Interviewer: The target is a bacterial plasmid stabilization protein: MKIVWTDEALADIEWIVEQVAEYASPESAYRYLEEFEKIVELASHFPKMGKLGQVKGTRELYPIKGKYRIVYHQPSENILEVITVVMARKLYP

The starting binder is a nanobody, numbered sequentially along its chain: QLQLVESGGGLVQAGGSMRLSCAASRNVMLYDFGWHRQAPGKQRELVAKIKGLSTDYADSVKGRFTISRDNTKNTVYLQMNSLKVEDTAVYYCAAILYFGKDEYWGQGTQVTVSS

Predicted starting complex, target first:
């Protein structure tokens, strides 16, 4: 299945990587990138593995021990599209 | 869209050194980078690549060339030492988006090594 990252999702990843590199290290930032890639790649093989998302038609993955939430959907049978990546720190919503 | 601009090429005597730069319009941490070269009449070949913290080199340049990146300057470098006439080529910076596999190329910079 083809993986597509929206411009918003790429900007989200860029911001996260910059924050992790600054607060921890460039090495940690690359480890986060690898974990994000691995879980989305796995979801491309098992598209229903994510929890049903708060937005209708979306699903959510929780990499980095649940620190982040990756929101995705399938615009077609052959495409998994990552819509956004955010911190999962919400106590509500 | 990622834009890549190579610089630092020119004329150098055999045995000399030169550093190529590849300035990127976006955060270089999001991409795997490679330097390729194409000599007149030859196929383009991968010379060096950097993925995360890992590097790899063509056998013909091992021990002489070093790829590196500076995340604060959004720039990737190729340090070329002990240059040989056969290193004469147009050198291209290439980037592959870490997740989406989209490929981006610079316009190239000429390196000429004279005996």
């Amino acid at each position: 299945m083809k993986i597509v990252w929206t411009d918003e999702a790429l900007a989200d990843i860029e911001w996260i990587v910059e924050q992790v590199a600054e607060y921890a290290s460039p090495e940690s930032a690359y480890r986060y990138l690898e974990e994000f890639e691995k879980i989305v790649e796995l979801a491309s093989h098992f598209p229903k593995m994510g929890k049903l998302g708060q937005v209708k038609g979306t699903r959510e993955l929780y990499p980095i021990k649940g620190k982040y939430r990756i929101v995705y959907h399938q615009p077609s049978e052959n495409i998994l599209e990552v819509i956004t990546v955010v911190m999962a720190r919400k106590l509500y919503p | 869209q990622l834009q890549l601009v190579e610089s630092g090429g020119g004329l150098v005597q055999a045995g000399g050194s030169m550093r190529l730069s590849c300035a990127a319009s976006r955060n270089v941490m999001l991409y795997d980078f490679g330097w390729h070269r194409q000599a007149p009449g030859k196929q383009r070949e991968l010379v060096a690549k950097i993925k995360g913290l890992s590097t790899d080199y063509a056998d013909s340049v091992k021990g002489r060339f070093t790829i590196s990146r500076d995340n604060t300057k959004n720039t990737v470098y190729l340090q070329m030492n002990s240059l040989k006439v056969e290193d004469t080529a147009v050198y291209y910076c290439a980037a592959i988006l870490y997740f989406g596999k989209d490929e981006y190329w610079g316009q190239g910079t000429q390196v000429t090594v004279s005996s």

Designer: Every structure and outcome here is a computed prediction, with nothing measured.

Interviewer: Take K to H at position 101, in the binder's CDR3, where lysine only grazes target E37. Is the variant a stronger or weaker binder than the start?

Designer: Neither, it is predicted to be about on par. Histidine makes no steady target contact, and the lysine apparently has little to lose in this setting. The start remains the incumbent.

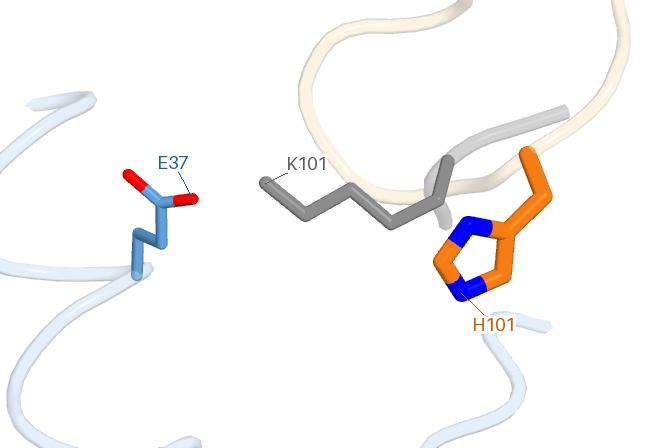
K to H at position 101 near target E37, with the old side chain gray, the new one orange and target residues blue. These views use one predicted model apiece and draw its polar contacts as dashes; the text goes by what most predictions agree on, which may be fewer bonds.

Interviewer: Consider M to I at position 29, in CDR1, with Y to H at position 98, in CDR3. The methionine rests on target A21, A29 and Y30, the tyrosine on target L33 and E37. Does the pair raise, lower or preserve binding?

Designer: Preserves it, in the prediction. Isoleucine lies against target V17 and Y30, while histidine packs against E37 and hydrogen bonds to it. The new contacts may offset the lost ones.

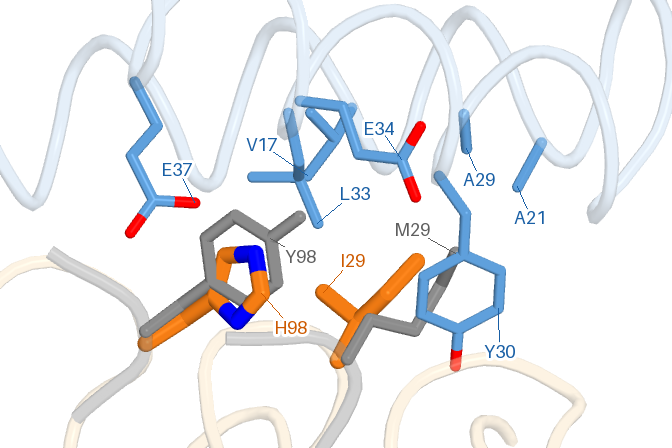
M to I at position 29 and Y to H at position 98, with target V17, Y30, L33 and E37.

Interviewer: Does M to Y at position 29, replacing that same methionine, damage the interface?

Designer: No, predicted binding holds. Tyrosine keeps the methionine's partners and adds target V17. Binder N71 gains a hydrogen bond to target Y30, while binder L97 leaves target L10. The ring seems to fit without a net advantage.

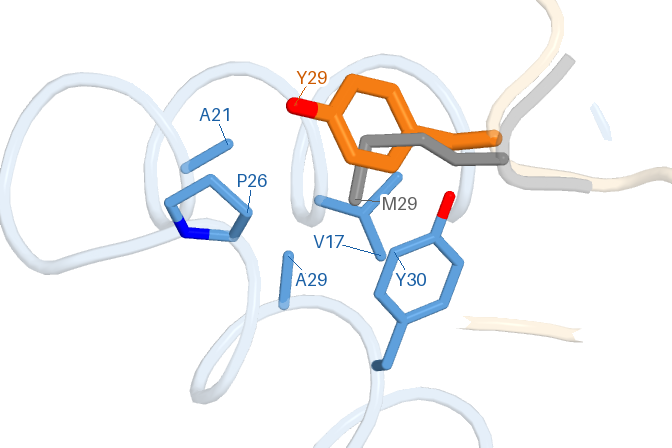
M to Y at position 29, with target V17, A21, A29 and Y30.

Interviewer: Characterise M to F at position 29 together with G to I at position 52, a CDR2 glycine that brushes target Y30.

Designer: Impaired binding is predicted, and the binder cannot be placed reliably. A branched side chain may crowd the glycine's site, but this design does not separate the changes.

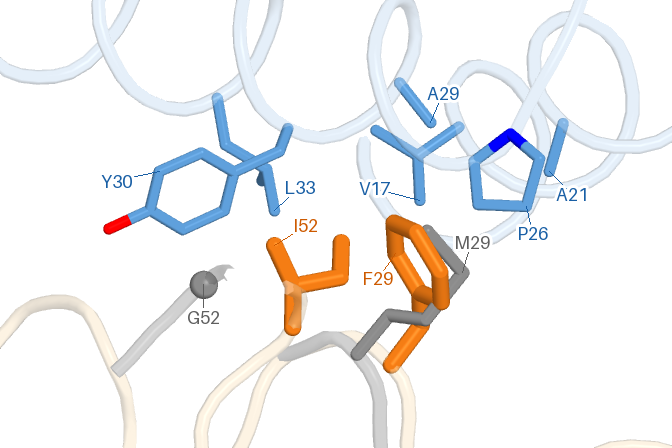
M to F at position 29 and G to I at position 52, with target A21, Y30 and L33.

Interviewer: In CDR3, F99 nestles against target W5, I13, L33 and E37. Is F to K at position 99 stronger or weaker than the incumbent?

Designer: Weaker, as modelled, with no dependable bound arrangement. Lysine could in principle pair with E37, but its charge probably suits the otherwise hydrophobic patch poorly.

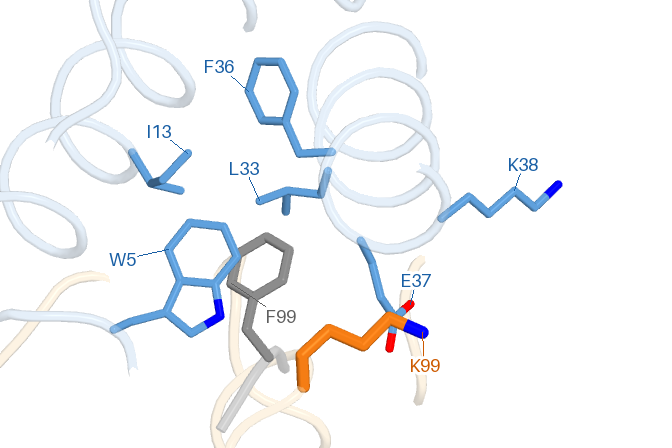
F to K at position 99, laid onto the earlier design's pose, with target W5, I13, L33 and E37.

Interviewer: Consider M to L at position 29, where methionine meets target A21, A29 and Y30. What happens to binding?

Designer: It is predicted to be preserved. Leucine keeps only Y30, but binder N71 hydrogen bonds to that residue and binder F99 reaches target L10, which may compensate.

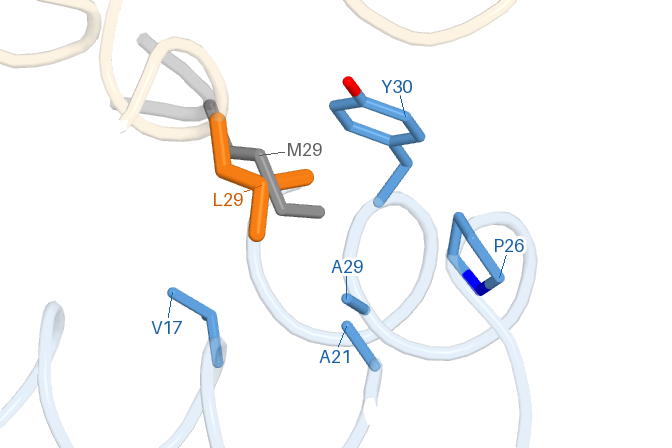
M to L at position 29, with target A21, A29 and Y30.

Interviewer: Does K to S at position 101, removing the lysine that skims target E37, harm the interface?

Designer: No, binding is expected to hold. Serine, like histidine, finds no lasting partner, again suggesting that this position contributes little in the starting binder.

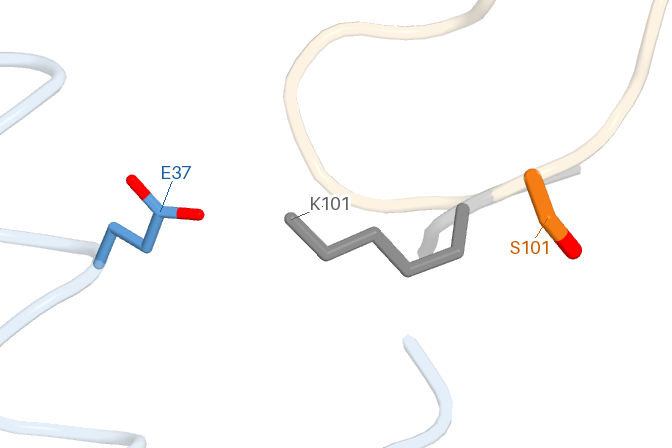
K to S at position 101, with target E37.

Interviewer: Characterise G to V at position 52, changing only the glycine at the edge of target Y30.

Designer: Impaired binding, by prediction, and the binder's placement is uncertain. Both designs with a branched residue here fare worse, so the loop may need glycine's small size or backbone freedom.

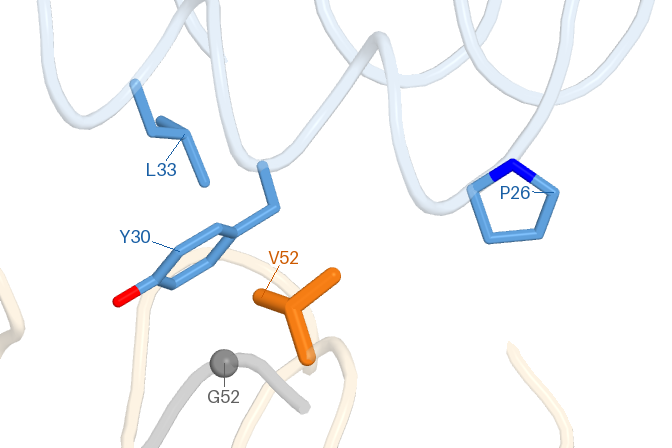
G to V at position 52, with target P26, Y30 and L33.

Interviewer: Binder G100, in CDR3, has no steady contact with the target. Is G to T at position 100 stronger or weaker?

Designer: Stronger in the prediction, and it becomes the incumbent. Threonine only brushes target W5, so its direct contact explains little. It may help by restricting a flexible loop beside binder F99.

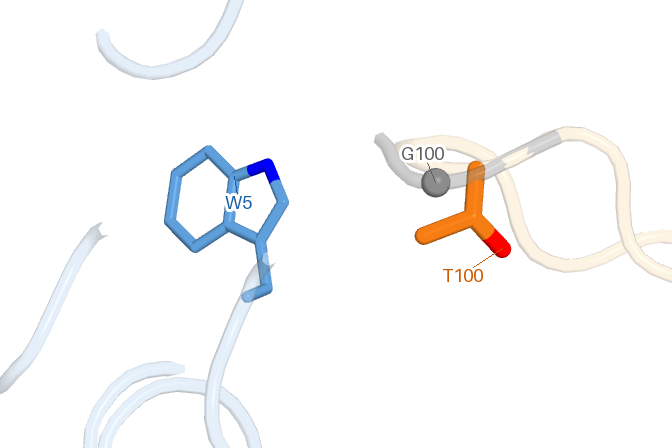
G to T at position 100, with target W5.

Interviewer: Consider L to N at position 53 with T to I at position 100. The CDR2 leucine lies against target E27 and Y30, and the threonine grazes W5. Does binding rise, fall or hold?

Designer: Predicted binding falls. Asparagine scarcely reaches E27 and Y30, while isoleucine settles against W5. Binder R69 gains packing with target Y30, and binder L30 loses target I13. Either weaker hydrophobic contact at 53 or extra bulk at 100 could be responsible.

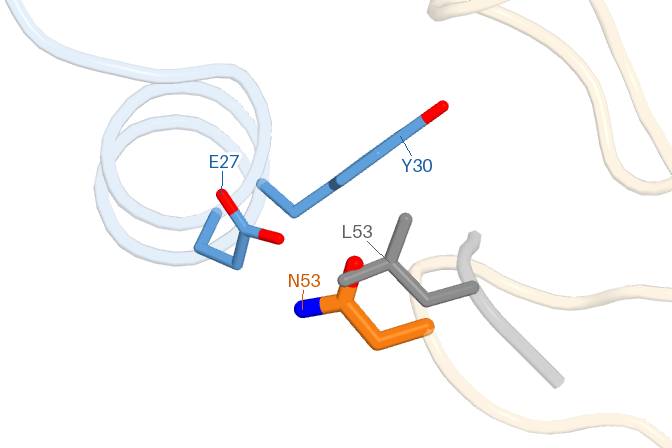
L to N at position 53, with target E27 and Y30.

Interviewer: Binder L97, in CDR3, leans on target L10. Does L to H at position 97 damage the interface?

Designer: No, it is predicted to benefit binding, and joins T100 in the incumbent. Histidine hardly touches L10, but binder T100 now packs there. Binder M29 gains target P26, while binder L30 loses I13. The benefit may come from the loops settling differently.

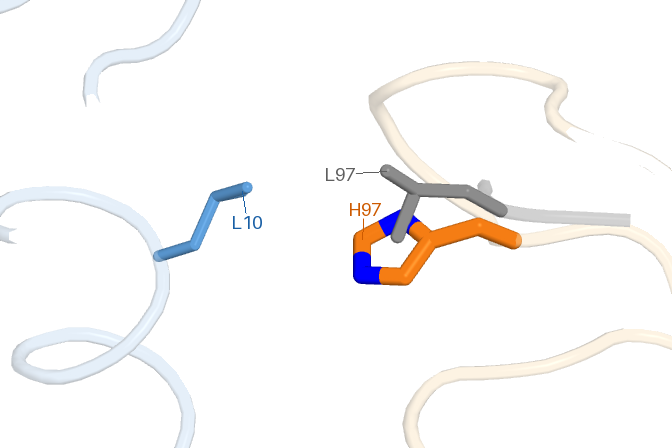
L to H at position 97, with target L10.

Interviewer: Characterise T to F at position 100, now that the threonine rests on target L10.

Designer: Severely impaired binding is predicted. Phenylalanine contacts both W5 and L10, and binder K101 gains a salt bridge to target E37, so the contacts do not explain the loss. Perhaps the loop accommodates a large ring only with strain.

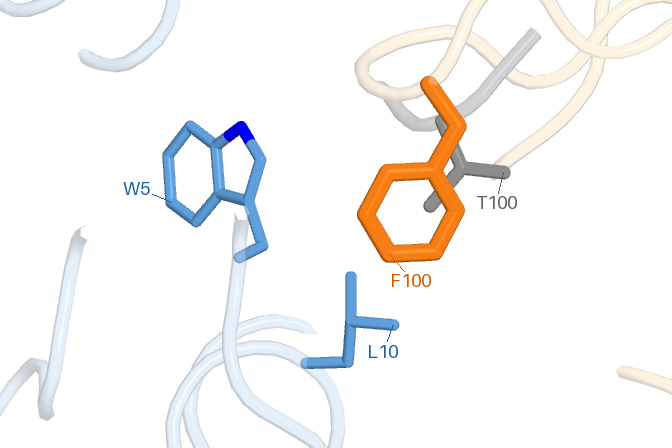
T to F at position 100, with target W5 and L10.

Interviewer: In CDR1, R26 just reaches target E14. Is R to K at position 26 stronger or weaker than the incumbent?

Designer: Neither, the two are modelled as about level. Lysine keeps the positive charge but has no steady contact, so the arginine's touch probably matters little.

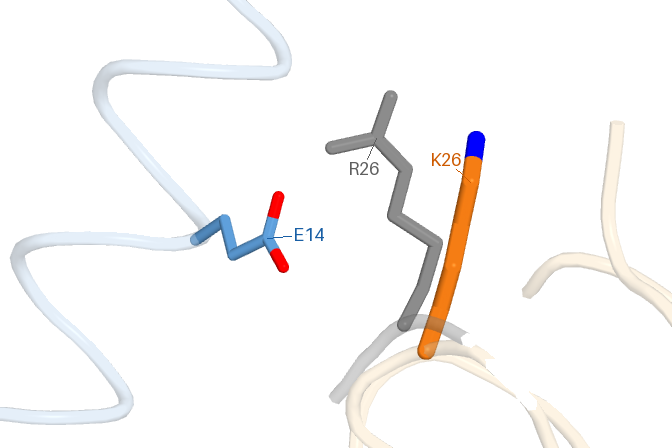
R to K at position 26, with target E14.

Interviewer: Consider T to Y at position 100, again replacing the threonine on target L10. Does it raise, lower or preserve binding?

Designer: Lowers it sharply, in the prediction. Tyrosine keeps L10 and hydrogen bonds to the backbone of target W5. Binder N27, N71 and H97 gain contacts with target E18, Y30 and L10 respectively, but binder M29 loses V17 and P26. As with phenylalanine, bulk here seems to cost more than the added contacts return.

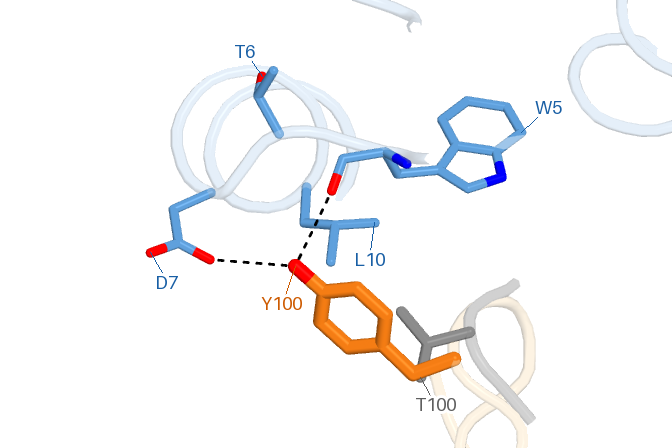
T to Y at position 100, with target W5 and L10.

Interviewer: Binder Y98 sits against target L33 and E37, and F99 against those plus W5 and I13. Does Y to P at position 98, with F to Y at position 99, hurt the interface?

Designer: No, predicted binding benefits, and both changes enter the incumbent. Proline only skims E37. The new tyrosine keeps W5, I13 and E37 and hydrogen bonds to the backbone of L33, while binder K101 forms a salt bridge with E37. Proline may stiffen the loop and the hydroxyl may anchor the ring, but this design credits neither alone.

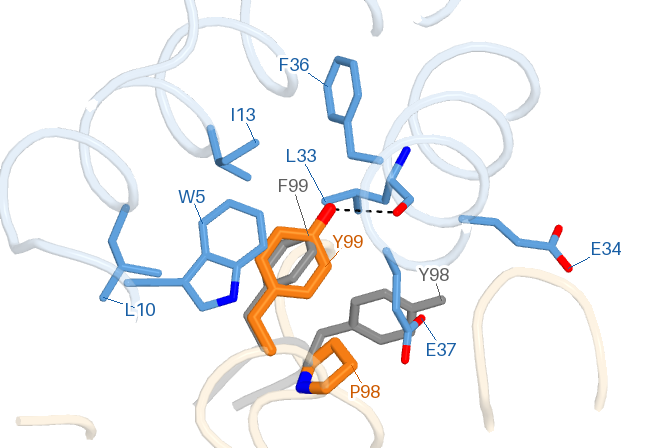
Y to P at position 98 and F to Y at position 99, with target W5, I13, L33 and E37.

Interviewer: Characterise M to W at position 29 with K to H at position 101. The methionine now covers target V17, A21, P26 and Y30, and the lysine holds that salt bridge.

Designer: Greatly impaired binding, as computed. Tryptophan contacts target V17, E18, A21, A29 and Y30, with a backbone hydrogen bond to Y30, while histidine has no stable partner. Binder Y99 gains packing with target L33, and binder L30 loses V17. Histidine is tolerated in the start, but there it has no salt bridge to break. That loss, tryptophan's bulk or both may be the cause.

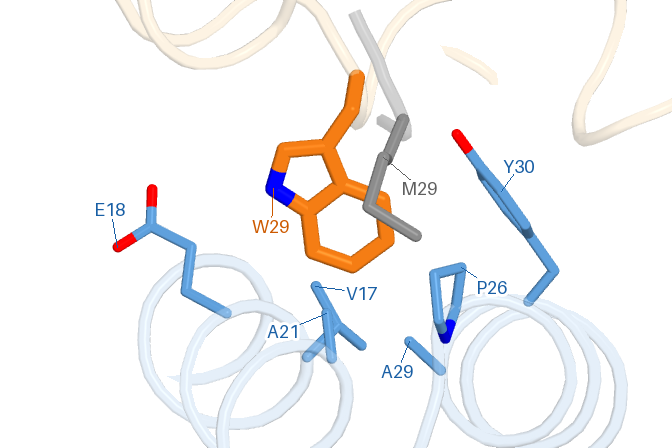
M to W at position 29, with target V17, E18, A21 and Y30.

Interviewer: Take L to V at position 30 with Y to F at position 99. The CDR1 leucine touches target E14 and V17, and the tyrosine bonds to the backbone of L33. Stronger or weaker?

Designer: Weaker, by prediction. Valine keeps both partners, phenylalanine packs among target W5, L10, I13, L33 and E37, and binder N27 gains a hydrogen bond to E18. Losing the tyrosine's hydrogen bond is a plausible cause, though the shorter valine may contribute.

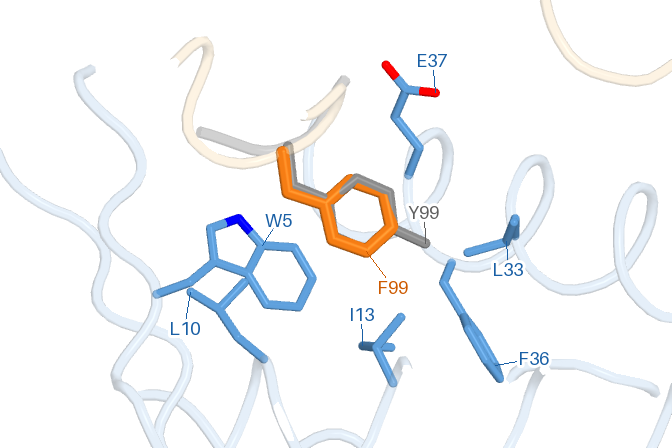
Y to F at position 99, with target W5, L10, I13, L33 and E37.

Interviewer: Consider Y to K at position 99, replacing the ring held among target W5, I13, L33 and E37. What does it do to binding?

Designer: It lowers predicted binding greatly, leaving no trustworthy pose. As before, a flexible, charged chain seems a poor substitute for an aromatic ring on this patch.

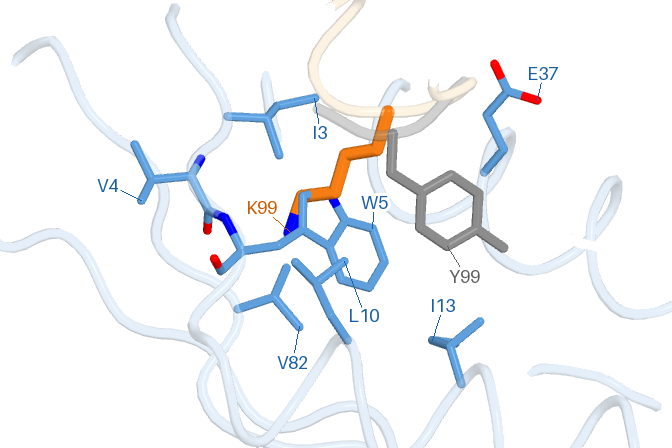
Y to K at position 99, laid onto the earlier design's pose, with target W5, I13 and E37.

Interviewer: Does L to Y at position 53, where leucine meets target E27 and Y30, damage the interface?

Designer: No, modelled binding holds, and the incumbent stays. Tyrosine lies against the same residues, suggesting that either side chain offers enough nonpolar surface.

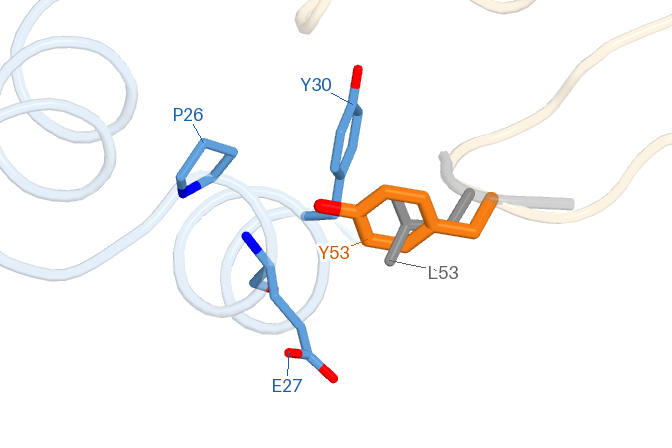
L to Y at position 53, with target E27 and Y30.

Interviewer: Which design ranks best overall?

Designer: The one combining L to H at position 97, Y to P at position 98, F to Y at position 99 and G to T at position 100. It is predicted to bind far better than the start, with a confidently modelled interface.

Its sequence is: QLQLVESGGGLVQAGGSMRLSCAASRNVMLYDFGWHRQAPGKQRELVAKIKGLSTDYADSVKGRFTISRDNTKNTVYLQMNSLKVEDTAVYYCAAIHPYTKDEYWGQGTQVTVSS

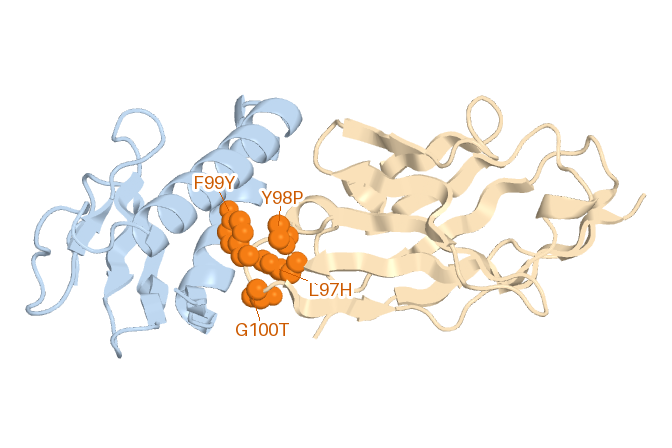
The whole final complex, with the target pale blue, the binder pale orange and side chains that differ from the start as orange spheres.

Interviewer: What does this target want from a binder?

Designer: The predictions favor nonpolar packing across its mostly helical surface, secured by a few polar links. In CDR3, they favor an aromatic ring at 99 against target W5, I13 and E37, ideally tyrosine bonding to the backbone of L33, accompanied by proline at 98. Histidine suits 97, a compact threonine at 100 covers target L10, and lysine at 101 pairs with E37 in this version of the loop.

Elsewhere, binder M29 and L30 supply hydrophobic contact around target V17. Target Y30 is surrounded by binder M29 and L53, with hydrogen bonds from framework R69 and N71. Tyrosine does about as well at 53, as do leucine and tyrosine at 29 in the starting binder.

The predictions disfavor lysine at 99, large rings at 100 and branched replacements for glycine at 52. Tryptophan at 29 combined with loss of the salt bridge also fares badly. Extra contacts alone are a poor guide, since several bulky variants touch more of the target yet are predicted to bind much worse.